# A nanobody against a LytTR family DNA-binding domain

The target, a LytTR family transcriptional regulator DNA-binding domain-containing protein: MSTLEIIAKLTSTFVQTHTSFIINMEHIREIGKNYVRLSNCENIIELPISRKFKTDALTKILMRKRDLF

The starting nanobody: QVQLVESGGGLVQPGGSLRLSCAASGFTGYIDLSAWFRQAPGKEREGVSWLDSDDGSTTYVDSVKDRFTISRHNANNTVYLQMNMLKPEDTAIYYCAAFITYGSGDGAPGEFYWGQGTQVTVSS

Residues are numbered sequentially along each chain, rather than by an antibody scheme. All structures and effects described here are unverified predictions from a structural model.

The site had two parts. A helical face of the target presented hydrophobic L58, I61, L62 and M63, polar T55 and T59, and basic R51, K54, K65 and R66. Beside it lay strand residues E30, I31, G32 and Y35, with K33 in a loop.

The nanobody covered the hydrophobic patch with L33 of CDR1, framework residues F37 and W114, and F99 and F112 of CDR3, while W50 of CDR2 lay over the two threonines. Its aspartates at 32, 52, 54 and 55 paired with the target's K33, R51 and K54. Each variant was made from, and compared with, the current lead, initially this starting design.

## CDR2 and the basic rim

In the D54P/D55L/T101P variant, predicted recognition of the target was poorer than in the current lead. The two aspartates had formed salt bridges with the target's K33, K54 and R51, and the nanobody's T101 had rested against K33. The variant could not be placed reliably, so its contacts were unknown. Lost charge pairing or the backbone restrictions of two prolines could have been responsible.

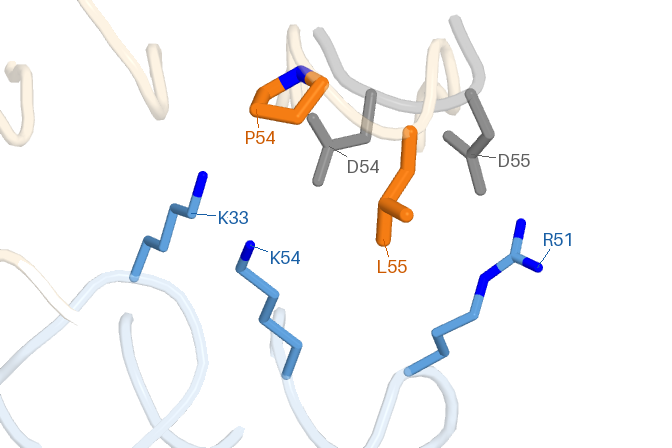
D54P and D55L near target K33, R51 and K54, with old side chains in gray, new ones in orange and target residues in blue. Throughout, dashed lines are the polar contacts of just the one model drawn; a bond that most other predictions lack is treated as absent in the text.

For modelled binding, D32S/W50I/Y113R was very harmful. The nanobody's D32 had paired with target K54, and W50 had covered target T55 and T59, hydrogen-bonding to the latter. Y113 had made no lasting contact. No dependable complex emerged, but serine lacks the charge for the first role, and isoleucine has neither a broad ring nor a side-chain donor for the second.

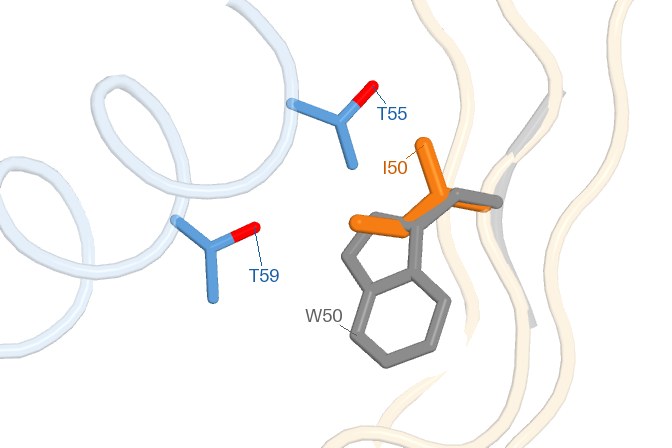
W50I beside target T55 and T59, with the variant laid onto the earlier design's pose.

Under D52E/D55W, the predicted interface became stronger. At nanobody position 52, a salt bridge to target K54 gave way to a hydrogen bond with target T55. At 55, tryptophan packed against target R51 in place of another salt bridge. An indole ring can lie along an arginine side chain, which may have repaid the lost charge, although the two substitutions were not tested separately. The nanobody's D32 also gained a bridge to target K33, while its D54 lost the one to K54. This variant became the current lead.

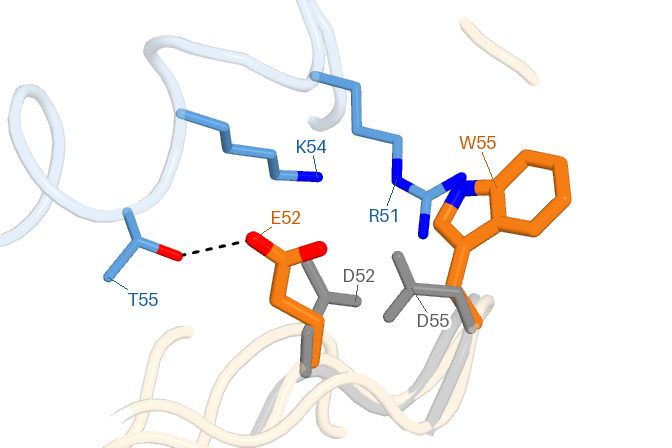
D52E and D55W with target R51, K54 and T55.

The computed verdict on E52N/D54W/F99Y was greatly reduced binding. In the lead, nanobody E52 had hydrogen-bonded to target T55, D54 had paired with target K33, and F99 had touched target I31, G32 and L58. The variant had no trustworthy binding geometry. It removed two acids facing a basic surface and added a hydroxyl in largely nonpolar surroundings, any of which might have been costly.

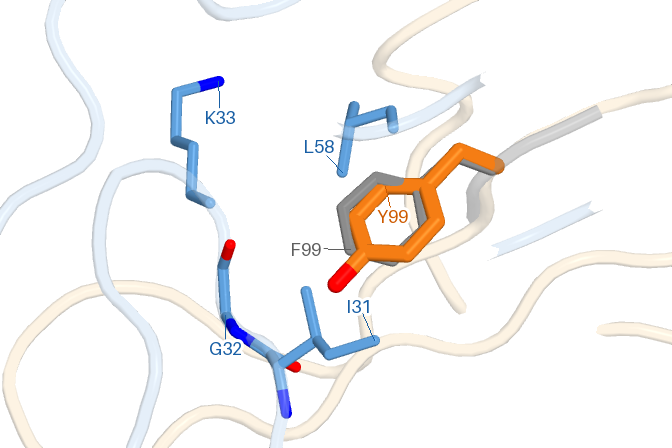
F99Y near target I31, G32, K33 and L58, superimposed on the earlier design's pose.

The W50Q substitution sharply reduced predicted affinity. Like tryptophan, glutamine touched target T55 and hydrogen-bonded to T59, and it also packed against T59. Nanobody E52 switched from target T55 to K54, and A97 reached target L62. These contacts did not explain the loss. The large, rigid indole may have buried more surface or supported neighbouring loops, something a preserved hydrogen bond could not replace.

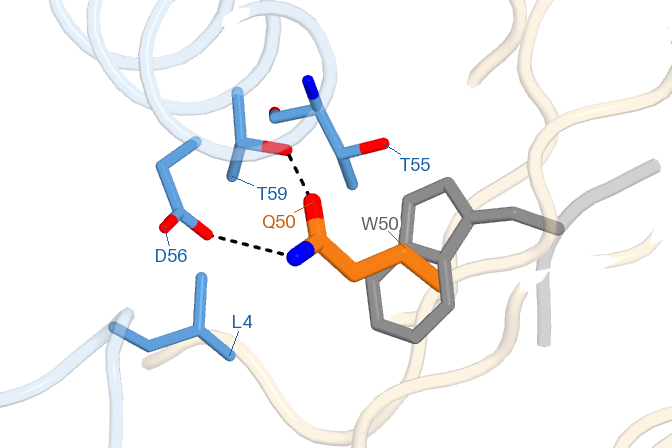
W50Q with target L4, T55, D56 and T59.

## The loops around the target's K33

With D54K/G105A/P109N, modelled recognition was far poorer than in the current lead. Nanobody D54 had been paired with target K33, while G105 had grazed that lysine and P109 had brushed the target's strand residues. No convincing pose was found. Lysine at 54 would probably repel its former partner, and replacing a glycine and a proline could have reshaped CDR3.

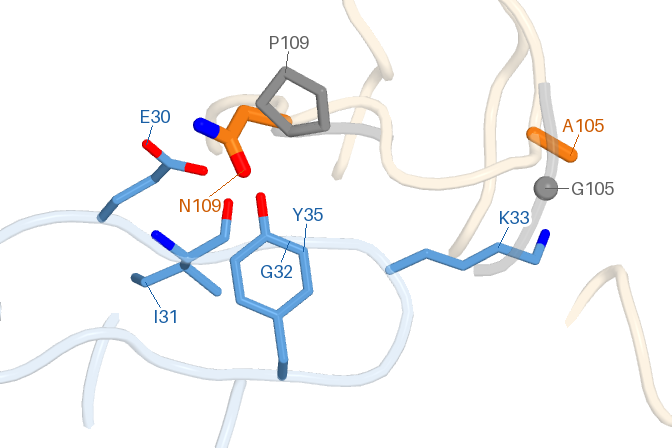
P109N and G105A near target E30, I31, G32, K33 and Y35, overlaid on the earlier design's pose.

L33Y/F99G/A108G was predicted to be very harmful to binding. The nanobody's L33 and F99 had both packed against target L58, and A108 had shared a backbone hydrogen bond with target K33. The variant's position on the target remained uncertain. Losing the ring at 99 may have left a cavity, and two new glycines may have loosened CDR3. The tyrosine's own effect could not be separated out.

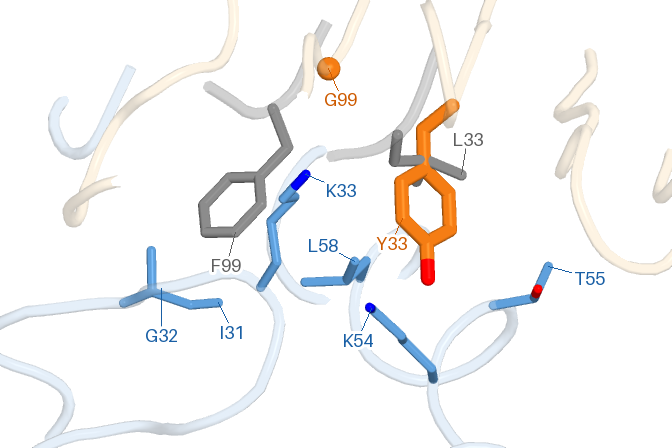
L33Y and F99G with target I31, G32, K33, K54, T55 and L58.

Under S57D/D106Q, the modelled interface became neither clearly stronger nor weaker. Nanobody position 57 exchanged a hydrogen bond to target R51 for a salt bridge, while 106 gave up a hydrogen bond to target N34 and only skimmed that loop. The nanobody's E52 and D54 both paired with target K54, with E52 leaving T55. Gains and losses may have cancelled, or these ion pairs may have been worth little in competition with water. The lead was unchanged.

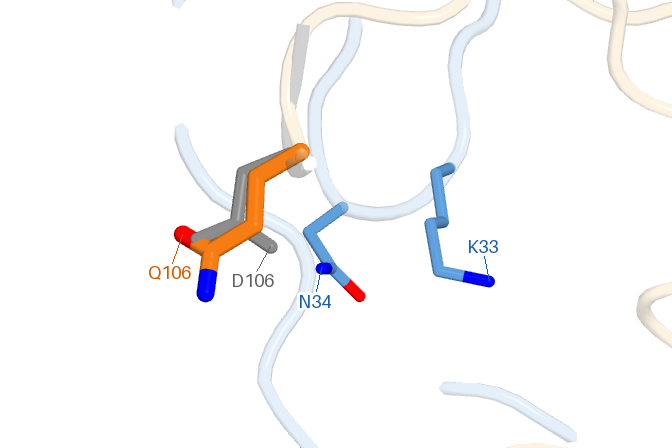
D106Q beside target K33 and N34.

For Y30Q/D32E, the predicted verdict was reduced binding. The nanobody's Y30 had only just reached target K33, and glutamine made no steady contact. Its D32 had bridged both K33 and K54 of the target, whereas glutamate engaged only K33. Since the charge was conserved, the extra methylene may have misplaced the carboxylate, though loss of the tyrosine could also have contributed.

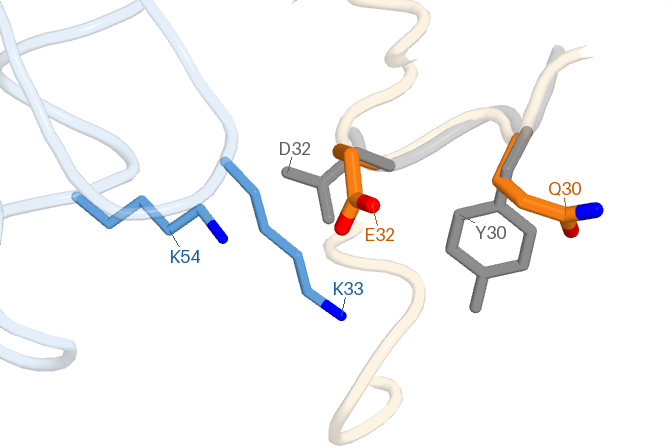
D32E and Y30Q near target K33 and K54.

The D32Y/L33K/D106F substitutions greatly lowered computed affinity. The original residues had supplied salt bridges to target K33 and K54, packing against L58 and a hydrogen bond to N34. Without a reliable pose, only the chemistry could be judged, and it looked mismatched: aromatic rings replaced two polar partners, and a positive charge replaced a leucine facing the hydrophobic patch.

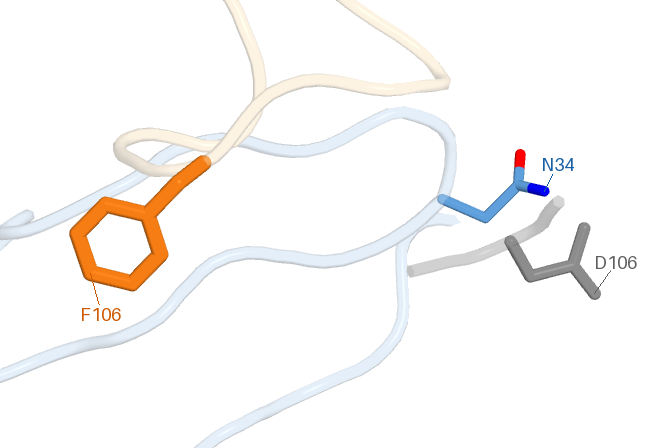
D106F near target N34, with the variant placed on the earlier design's pose.

## The hydrophobic patch

In the L33W variant, predicted recognition improved over the current lead. Leucine had reached only the target's L58, but tryptophan spread across L58, T59 and L62. Nanobody E52 again traded target T55 for K54. As a single substitution, this tied the gain to position 33, where the larger ring probably filled space that leucine had left open. The variant became the current lead.

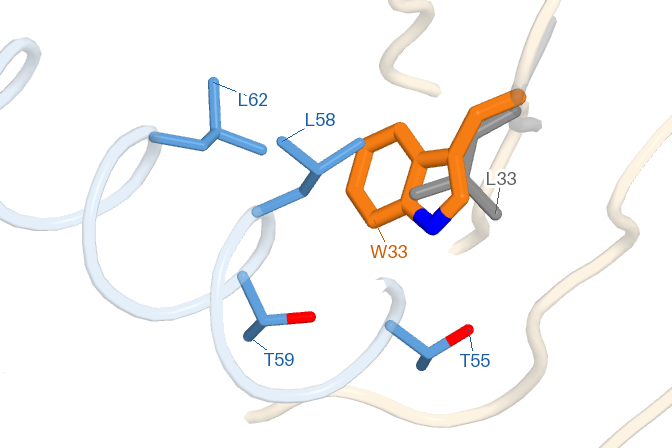
L33W with target T55, L58, T59 and L62.

G105S/F112Y was very harmful to modelled binding. Nanobody F112 had contacted target I31, L58, I61, L62 and K65, and tyrosine lost I61 and K65. Serine at 105 lost glycine's glancing contact with target K33. Elsewhere, nanobody W33 left target T59 and D32 packed against target K33. A hydroxyl may have fitted poorly among the aliphatic side chains, but the serine could equally have disturbed the loop.

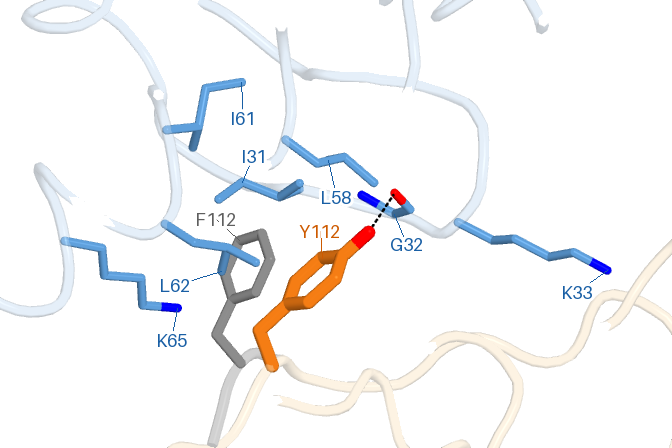
F112Y with target I31, G32, K33, L58, I61, L62 and K65.

Under F99M, the interface was predicted to become weaker. Methionine kept contact with target G32 and L58 but exchanged I31 for K33. A flexible chain was apparently a poorer fit than the flat phenyl ring at this junction of strand and helix, even though both are hydrophobic.

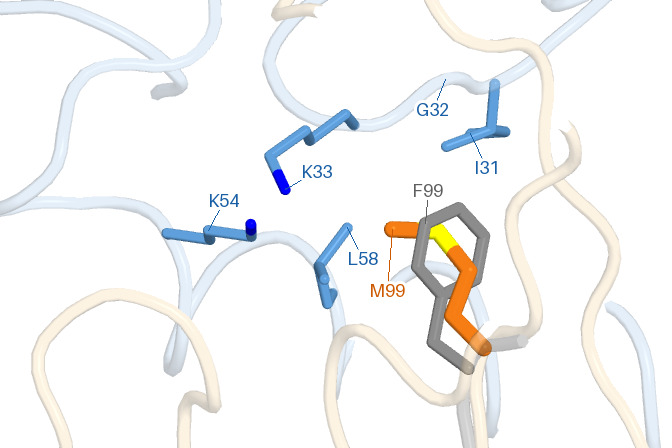
F99M with target I31, G32, K33, K54 and L58.

The modelled verdict on S57T/E111D/F112L was improved binding. Threonine at 57 lost serine's hydrogen bond and scarcely reached target R51, while aspartate at 111 preserved the salt bridge to target K65. Leucine at 112 retained target L58, I61 and L62 but released I31 and K65.

Neighbouring contacts shifted too. Nanobody W33 moved from target T59 to T55, gaining a hydrogen bond, F99 left target L58, and D32 packed against target K33 instead of bridging to it. The smaller leucine may have let the surfaces settle together differently, but no single substitution could be credited. All three were carried into the new lead.

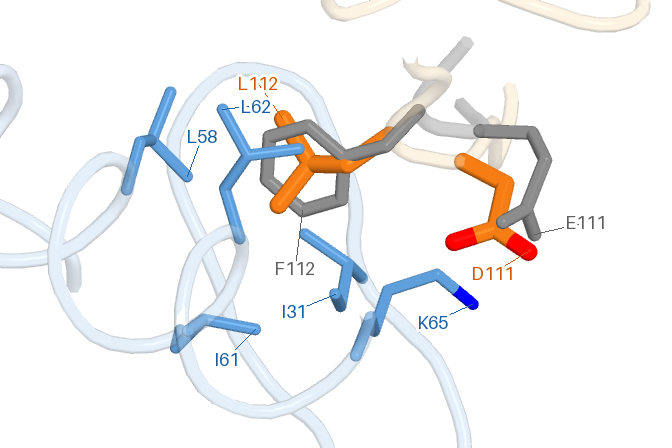
F112L and E111D with target I31, L58, I61, L62 and K65.

## CDR1 and its neighbours

The D32L substitution reduced predicted affinity. Leucine still packed against target K33 but could not form aspartate's salt bridge to K54, and nanobody W33 lost its packing against target T55. A similarly sized side chain without the charge was evidently not enough, in keeping with the earlier variants at 32.

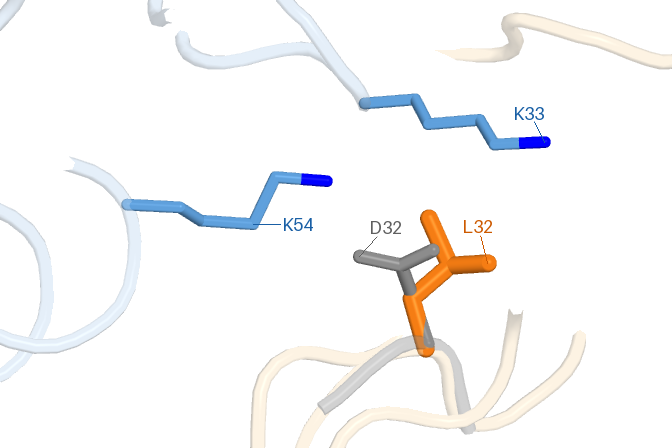
D32L between target K33 and K54.

In the W33F/W55M variant, computed recognition was poorer than in the current lead. Phenylalanine still touched target T55 and L58, but it fell short of L62 and had no ring NH to hydrogen-bond with T55. Methionine packed against target R51 as tryptophan had. The visible losses were at nanobody position 33, although a smaller surface at 55 may also have mattered.

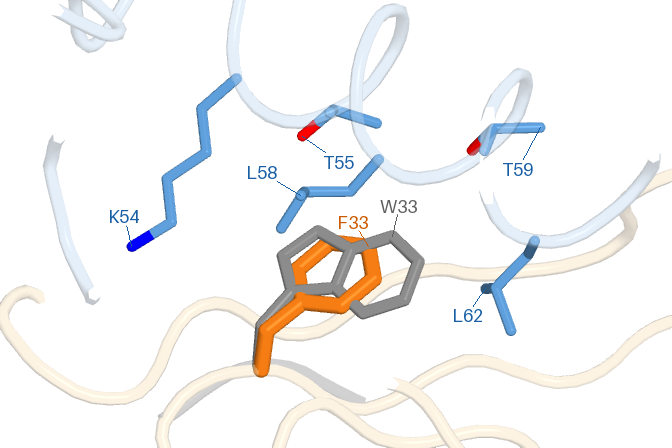
W33F with target K54, T55, L58, T59 and L62.

For predicted binding, D32E/F99W was very harmful. Nanobody D32 had engaged target K33 and K54, and F99 had lain against target I31 and G32. The new complex could not be modelled with confidence. Glutamate may again have been too long, and tryptophan may have crowded the strand.

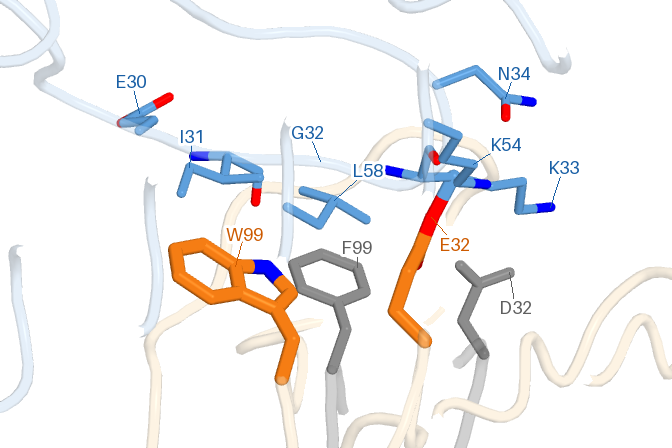
F99W and D32E near target E30, I31, G32, K33, N34, K54 and L58.

## What the target asks of a binder

The best design combined L33W/D52E/D55W/S57T/E111D/F112L. It had a confidently modelled interface and was predicted to bind far better than the starting nanobody.

Its sequence: QVQLVESGGGLVQPGGSLRLSCAASGFTGYIDWSAWFRQAPGKEREGVSWLESDWGTTTYVDSVKDRFTISRHNANNTVYLQMNMLKPEDTAIYYCAAFITYGSGDGAPGDLYWGQGTQVTVSS

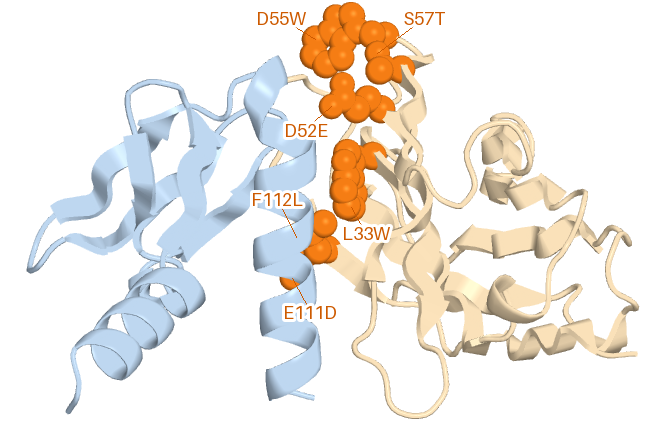
The whole final complex, with the target in pale blue, the nanobody in pale orange and side chains that differ from the start as orange spheres.

The predictions favored broad hydrophobic coverage of the target's L58, I61, L62 and M63, supplied by nanobody W33, L112 and the unvaried framework residues F37 and W114. Tryptophan suited both 33 and 50, where it combined a large surface with hydrogen bonds to target T55 and T59, respectively. Phenylalanine remained the preferred residue at 99, against target I31 and G32, next to a backbone hydrogen bond from nanobody G110 to I31.

Around this centre, the predictions favored well-placed acids: nanobody D32 for target K54, D54 and D106 for K33, and D111 for K65. Not every basic residue needed a countercharge, since target R51 accepted nanobody W55, introduced together with E52, which ended up hydrogen-bonded to target T55.

The clearest things to avoid were giving up the indole at 50, the phenyl ring at 99 or the short acid at 32. On the weaker evidence of combined substitutions, the predictions also disfavored lysine at 33 or 54, tyrosine at 112, and changes to the glycine at 105 or the proline at 109 in CDR3.